# A minibinder for a pRiA4b Orf3-like protein

The target is a bacterial protein containing a plasmid pRiA4b Orf3-like domain.

Target sequence: MIVTLKIKLGTYWSCDIELEDSSTLEDVHFAIQRAVDFDNDHLYEFFVSRTERSRDRTVYDDENGKLFDTVIRDIFPLDRDRRLFYLFDYGDSWIFCVSRTRKSPHEAIDGIKYPRVVKETGERPIQYDFEDEDEYDDEQEED

The starting design is a 63-residue minibinder: RRRYILIVRELTDEEIEELRKAKNSPELEEKVKEIRKKYGIPEKLSPRQFVSAVLYYGKFVKQ

The two are predicted to dock like this:
């Protein structure tokens, strides 16, 4: 069955992704990376907790192997006070909130490839933004 | 930005298959180390995540 997840980064970007409810957390990671257009070049994990900063969390990572065995239909629904978070890059700490939308599950539509982005709001972040480090008042660039 | 797509283009089909076979085996770390050394690939991902990324992007660039 196809379900729709909402992926939020802060208050400034989100997308909705349709995917099989049998998708693993690793599959969700790939879908998010493609949607946000990051290079998939860092470690990542998922965790269930009350907040992004809560230490009381259930962690799904490479070390415990749960990234590869845990499927979306076994995570959702969560308790009302719990959220699923996706942490990418332990250095820069990109944290996305992953939620199940209220859209009813449906069968895959013939001719449509999943996962697919079906809604996007806001501006995508830039993973490696070097422009701010090289700020120029330099007129040479206007040649 | 599609650095793994470029990396995967350089791998042979035989190397990709070797990584696929190693994914759930005790040889995983050694096979990944061998491939990363051959192609000068940084060791940012775990060996398991590296293989998963290669297999994922290989679907878009091979055959």
């Amino acid at each position: 069955m196809i379900v729709t997840l909402k992926i939020k980064l802060g208050t400034y970007w989100s997308c909705d992704i349709e995917l099989e409810d049998s998708s693993t957390l690793e599959d969700v990671h790939f879908a998010i990376q493609r949607a946000v257009d990051f290079d998939n070049d860092h470690l990542y994990e998922f965790f269930v907790s009350r907040t992004e900063r809560s230490r009381d969390r259930t962690v799904y990572d490479d070390e415990n192997g749960k990234l590869f065995d845990t499927v979306i239909r076994d995570i959702f629904p969560l308790d009302r006070d719990r959220r699923l978070f996706y942490l990418f890059d332990y250095g820069d700490s990109w944290i996305f909130c992953v939620s199940r939308t209220r859209k009813s599950p449906h069968e895959a539509i013939d001719g449509i490839k999943y996962p697919r982005v079906v809604k996007e709001t806001g501006e995508r972040p830039i993973q490696y933004d070097f422009e701010d480090e090289d700020e120029y008042d330099d007129e040479q660039e206007e040649d | 930005r599609r650095r793994y797509i470029l990396i995967v283009r350089e791998l042979t089909d035989e190397e990709i298959e070797e990584l696929r076979k190693a994914k759930n085996s005790p040889e995983l770390e050694e096979k990944v180390k061998e491939i990363r050394k051959k192609y000068g690939i940084p060791e940012k991902l775990s060996p398991r995540q590296f293989v998963s990324a290669v297999l994922y992007y290989g679907k878009f660039v091979k055959q």

The site on the target combines a helical surface bearing Glu26, Phe30 and Arg34, an aspartate-rich loop from Asp37 to Leu43, and nearby Tyr44, Asp62 and Phe68. The binder meets it with helix 4, the preceding loop and its N-terminal region.

All structures and binding effects here are predicted by computation, not measured. Each variant is made from, and compared with, the best design so far, called the parent.

## The N-terminus and the face of helix 4

R1G removes the binder's first side chain, an arginine that only grazes target Asp39. Is the variant predicted to bind more strongly or more weakly than the parent?

Far more weakly, with no reliable binding pose. Losing positive charge near an acidic loop may matter, but so faint a contact does not explain so large a drop.

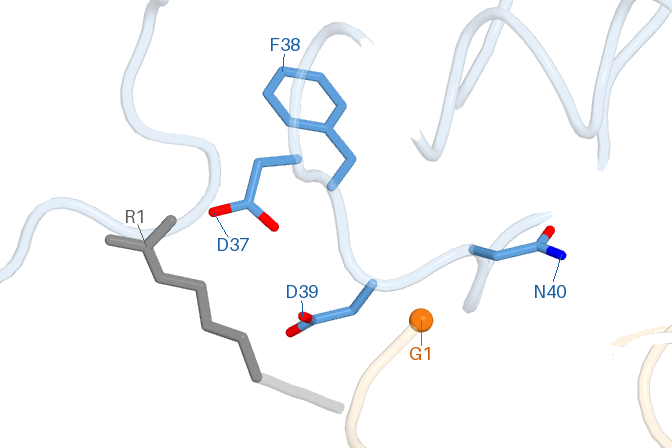
R1G laid onto the earlier pose near target Phe38 and Asp39, with the old side chain in gray, the new in orange and target residues in blue. Each close-up shows one of several predicted models, with close polar atoms joined by dashes; the text counts only contacts that most of the models share.

Binder Arg48 forms a salt bridge with target Glu26 and rests against Phe68. Would R48W alter predicted binding?

Yes, it weakens it, and the pose becomes uncertain. Tryptophan could in principle lie against a phenylalanine, but it has no charge to pair with the glutamate, which is a likely cost.

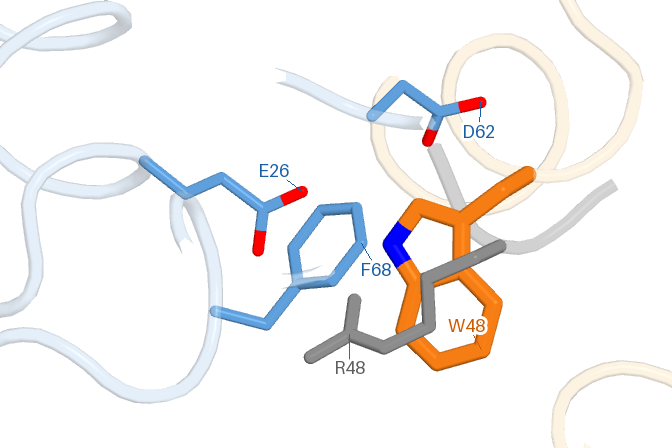
R48W with target Glu26, Asp62 and Phe68.

Y56I puts isoleucine in place of a binder tyrosine that lies against target Phe30. Is this favourable or unfavourable in the model?

Very unfavourable, and no dependable pose emerges. Isoleucine is hydrophobic, but its short, branched shape probably cannot cover Phe30 as a flat ring does.

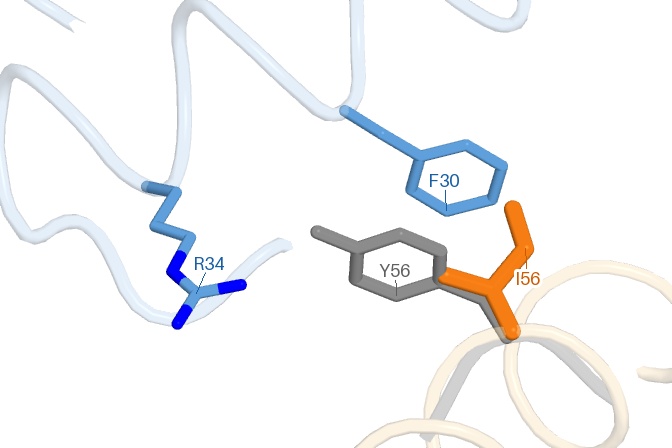
Y56I laid onto the earlier pose, with target Phe30 and Arg34.

## Helix 4 and the loop leading into it

Binder Ala53 makes only glancing contact with target Phe30 and Asn40. Would swapping the parent for A53N be expected to improve binding?

Yes, greatly, and this variant becomes the parent. Asn53 hydrogen-bonds to the backbone of target Asn40. Binder Lys44 and Gln49 also gain hydrogen bonds, to the backbones of target Asp41 and His42 respectively, and Gln49 trades its packing on Asp62 for Leu43. The new amide seems to fill an underused spot and settle the binder against the target loop.

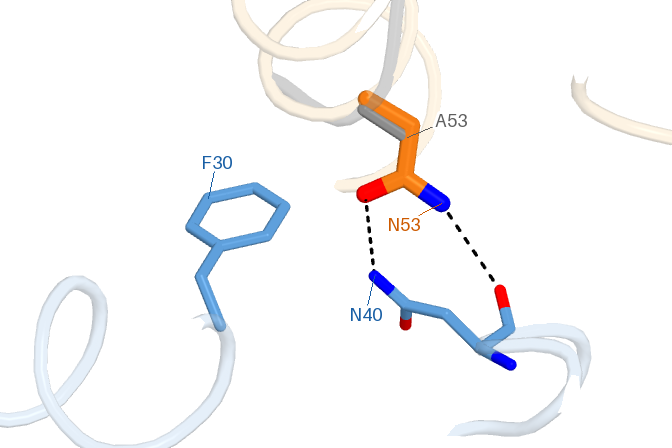
A53N with target Phe30 and Asn40.

Binder Gln49 now bonds to the target's His42 backbone and nestles against Leu43 and Tyr44. Does shortening it with Q49N favour or disfavour predicted binding?

It strongly disfavours it. The pose shifts, and Asn49 merely brushes target Leu43, Tyr44, Asp62 and Phe68. The same amide on a chain one carbon shorter apparently cannot reach far enough.

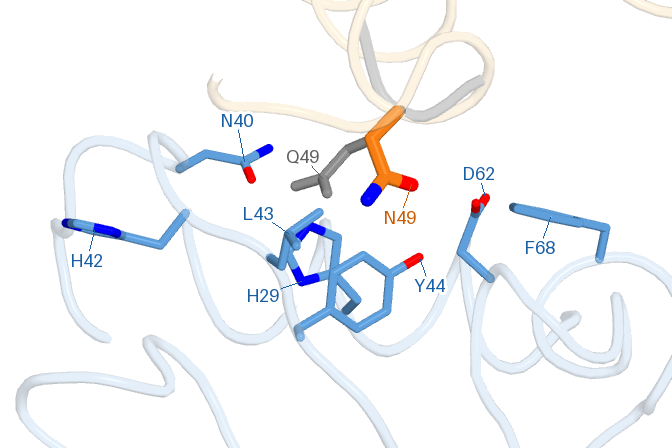
Q49N with target His42, Leu43, Tyr44 and Asp62.

Q49Y offers an aromatic ring for those same contacts with target His42, Leu43 and Tyr44. Does the model make this a stronger binder or a weaker one?

A much weaker one, with no trustworthy pose. A rigid, bulky ring probably fits poorly where a slender amide reaches in to the backbone.

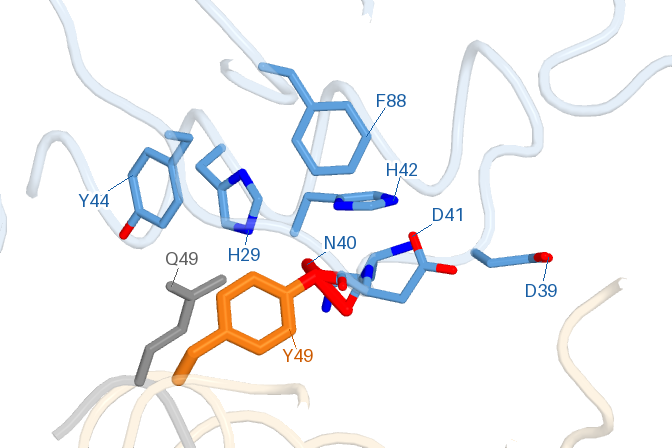
Q49Y with target His29, His42 and Tyr44.

Q49E keeps the shape of the glutamine that meets target His42, Leu43 and Tyr44, but makes its tip acidic. Would the variant be expected to bind any differently?

Yes, far more weakly, and the model cannot place it with confidence. Glutamate's carboxylate cannot donate a hydrogen bond, and it may be repelled by the target's nearby aspartates.

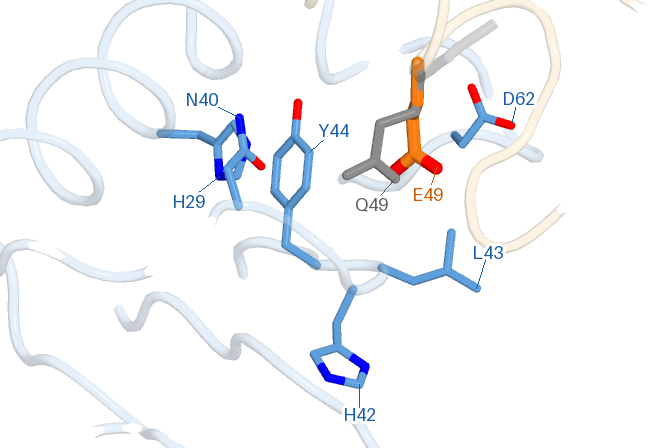
Q49E with target His42, Leu43, Tyr44 and Asp62.

Y56R exchanges the binder ring resting on target Phe30 for a long, positively charged side chain. Is that predicted to be favourable or unfavourable?

Highly unfavourable, leaving no settled pose. Arginine can stack on rings, but here it would bring charge near target Arg34. Together with Y56I, this suggests that the position needs an aromatic surface.

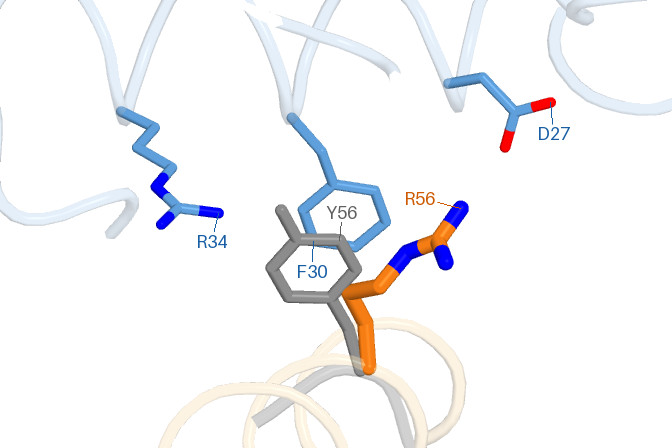
Y56R laid onto the earlier pose, with target Asp27, Phe30 and Arg34.

Leu45, in the binder's loop, leans on target Asp41 and His42. Would L45D improve on the parent in the model?

No, it is a large setback, with no convincing pose. Aspartate gives up the leucine's nonpolar surface and would sit beside another acid, and both effects plausibly hurt.

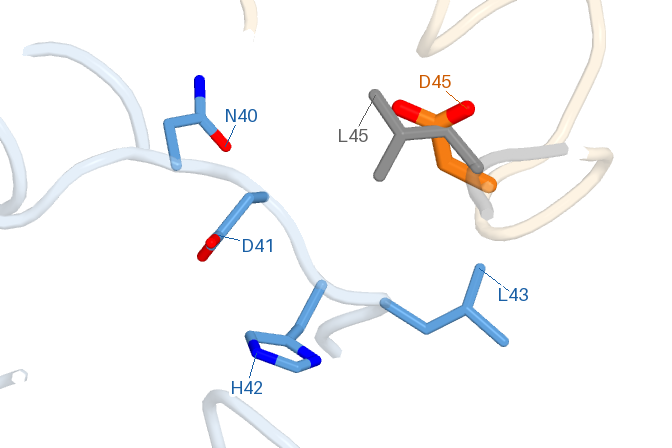
L45D with target Asp41, His42 and Leu43.

## The binder's first residue

In the current parent, binder Arg1 just skims target Asp39 and Tyr128. Does R1W favour or disfavour computed binding?

It does neither, so the parent stays. The backbone of Trp1 hydrogen-bonds to target Asp39 and the Phe38 backbone, and binder Tyr4 comes to rest on Asp41. Binder Lys44 loses its bond to the Asp41 backbone, so gains and losses may cancel.

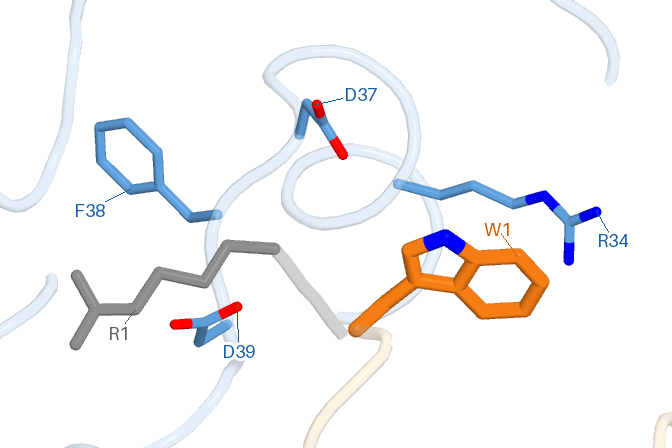
R1W with target Asp37, Phe38 and Asp39, the old binder laid onto the new pose.

R1G again removes the arginine that skims target Asp39 and Tyr128, this time with Asn53 present. Is the predicted binding stronger or weaker?

Stronger, and the change is carried forward. Gly1 forms backbone-to-backbone hydrogen bonds with target Phe38 and Asp39, although binder Lys44 again loses its bond to Asp41. Flexible glycine may let the terminus lie along the loop more easily than tryptophan does. The same change is very damaging in the starting design, so its benefit probably depends on Asn53 first securing the pose.

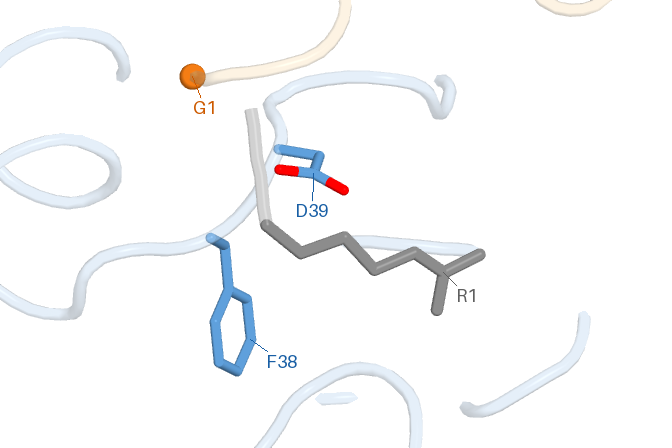
R1G with target Phe38 and Asp39, the old binder laid onto the new pose.

## Facing the target loop from Asn40 to Leu43

In this parent, binder Asn53 hydrogen-bonds to both the backbone and side chain of target Asn40. Would lengthening it with N53Q make a difference to modelled binding?

Yes, it binds more weakly. Gln53 keeps those bonds and adds packing against Asn40, so the contacts alone do not explain the loss. The longer chain may have to adopt a strained shape.

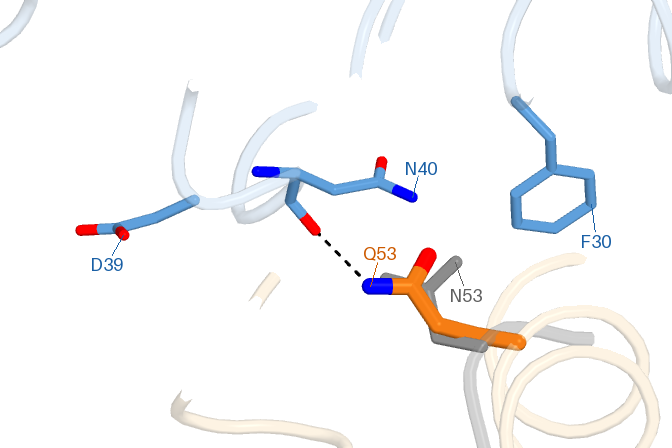
N53Q with target Phe30, Asp39 and Asn40.

Binder Lys44 is now only in light contact with target Asp41, His42, Leu43 and Tyr128. Is K44L expected to be favourable or unfavourable?

Neither; it looks neutral and is not kept. Leu44 likewise only grazes target Asp41 and Leu43, suggesting that this side chain contributes little.

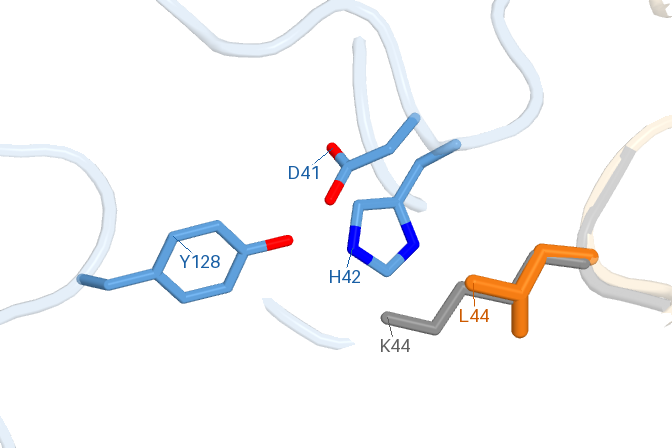
K44L with target Asp41, His42 and Tyr128.

Q49M puts a nonpolar chain of similar length in place of binder Gln49, which here presses against target Leu43 and Tyr44. Would that be a predicted improvement?

No, a major setback. Met49 retains that packing and also reaches target Asp62, so lost packing is not the explanation. The glutamine's bond to the His42 backbone is not seen in this parent, yet the substitutions here together suggest that a neutral amide at just this length matters.

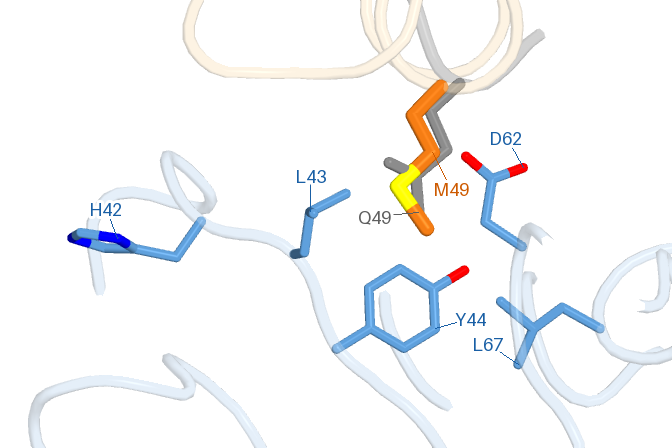
Q49M with target His42, Leu43, Tyr44 and Asp62.

Ser46, in the binder's loop, hydrogen-bonds to target Asp62. Does S46P favour or disfavour binding in the model?

It disfavours it. Pro46 settles against target Leu43 but has no hydroxyl to offer the aspartate, and the new packing apparently does not repay the lost bond.

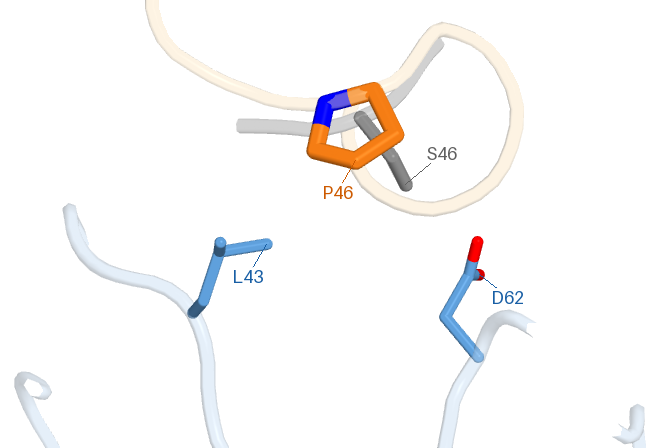
S46P with target Leu43 and Asp62.

N53D turns the binder amide that bonds to target Asn40 and its backbone into an acid of the same size. Should we expect a stronger binder or a weaker one?

A far weaker one, whose pose is unresolved. Aspartate's side chain cannot donate a hydrogen bond to a backbone carbonyl, and its charge probably suits this acidic loop poorly.

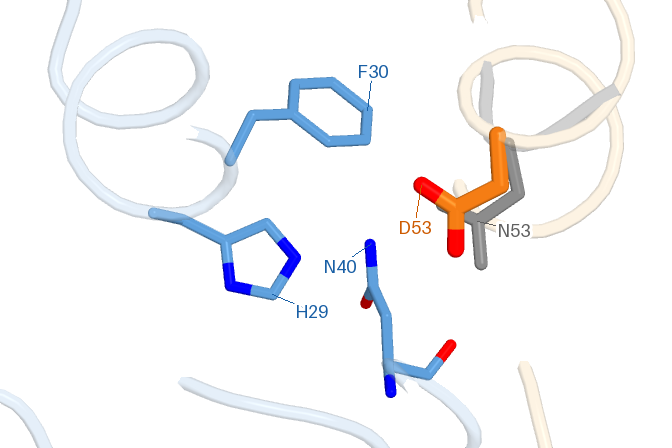
N53D laid onto the earlier pose, with target His29, Phe30 and Asn40.

## Helices 1 and 4

Arg3, in binder helix 1, forms a salt bridge with target Asp39 in the starting design but now hardly meets Asp39 or Asp41. Would R3Y shift predicted binding?

Yes, it strengthens it, giving a new parent. Tyr3 lies against both aspartates, binder Tyr4 packs against target Asn40, and the Gly1 backbone gains hydrogen bonds to target Asp37. A ring that fits the loop seems more useful than a poorly engaged charge, even on an acidic surface.

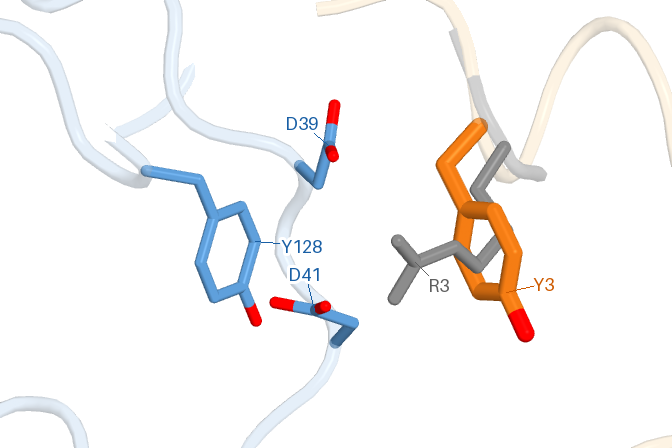
R3Y with target Asp39, Asp41 and Tyr128.

Binder Phe60, in helix 4, rests on target Arg34. Is F60R favourable or unfavourable for computed binding?

Strongly unfavourable. Arg60 sits close to Arg34, probably replacing an attractive ring-to-arginine contact with repulsion. The effect spreads, as binder Gly1 loses its bonds to target Asp37 and binder Tyr3 its contact with Asp39.

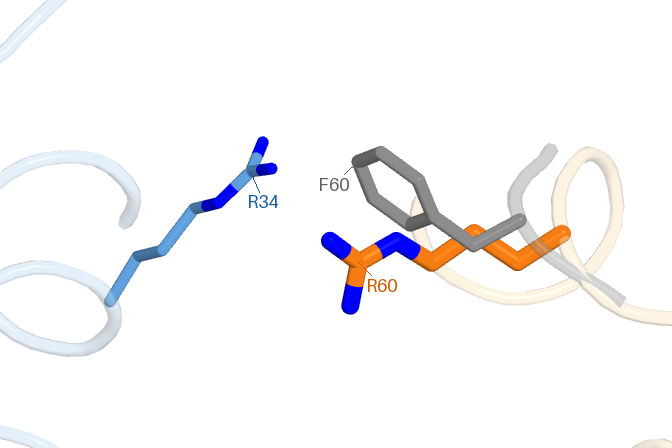
F60R with target Arg34.

N53G removes the binder side chain that hydrogen-bonds to the backbone of target Asn40. Would this variant be expected to improve on the parent?

No, it falls far behind. Gly53 makes no consistent contact, and the binder adopts a different pose. Losing the amide likely frees the binder from the loop, and glycine may also loosen the helix.

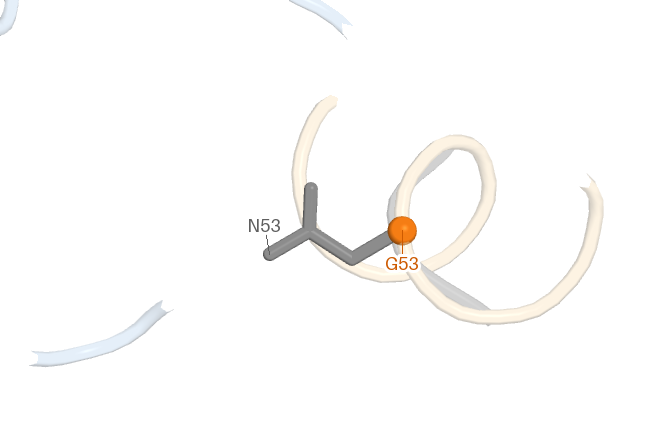
N53G, with the old binder laid onto the new pose.

## What the target wants from a binder

The best design carries R1G, R3Y and A53N. It is predicted to bind far better than the starting design, with a confidently modelled interface.

Final sequence: GRYYILIVRELTDEEIEELRKAKNSPELEEKVKEIRKKYGIPEKLSPRQFVSNVLYYGKFVKQ

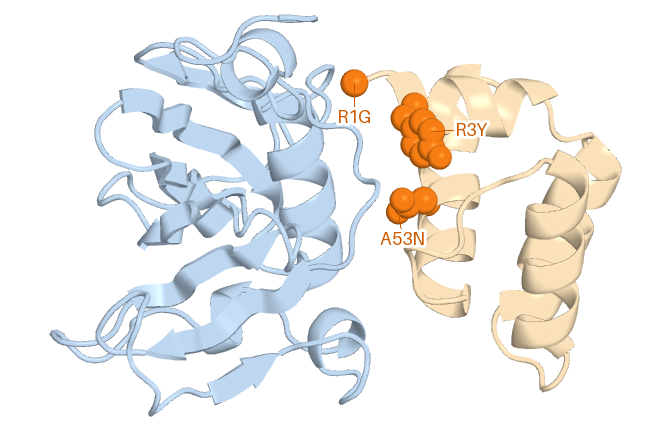
The final complex, with the target pale blue, the binder pale orange and side chains that differ from the start as orange spheres.

The predictions favour neutral amides of the right length facing the target loop: binder Asn53 at the Asn40 backbone, and binder Gln49 at His42, Leu43 and Tyr44. They favour aromatic rings at binder positions 56 and 60, against target Phe30 and Arg34. Binder Leu45 supplies nonpolar packing, Ser46 a hydroxyl for target Asp62, and Arg48 is preferred to tryptophan, although its salt bridge is absent from the final model. Binder Ser52 and Tyr57 hydrogen-bond to target Glu26 and Asn40 respectively, but are untested.

With Asn53 in place, the predictions also favour glycine at binder position 1 for backbone pairing and tyrosine at position 3 for packing on the loop, while position 44 accepts lysine or leucine. They argue against acids at positions 45, 49 and 53, arginine at 56 or 60, and lengthening or shortening the amide side chains.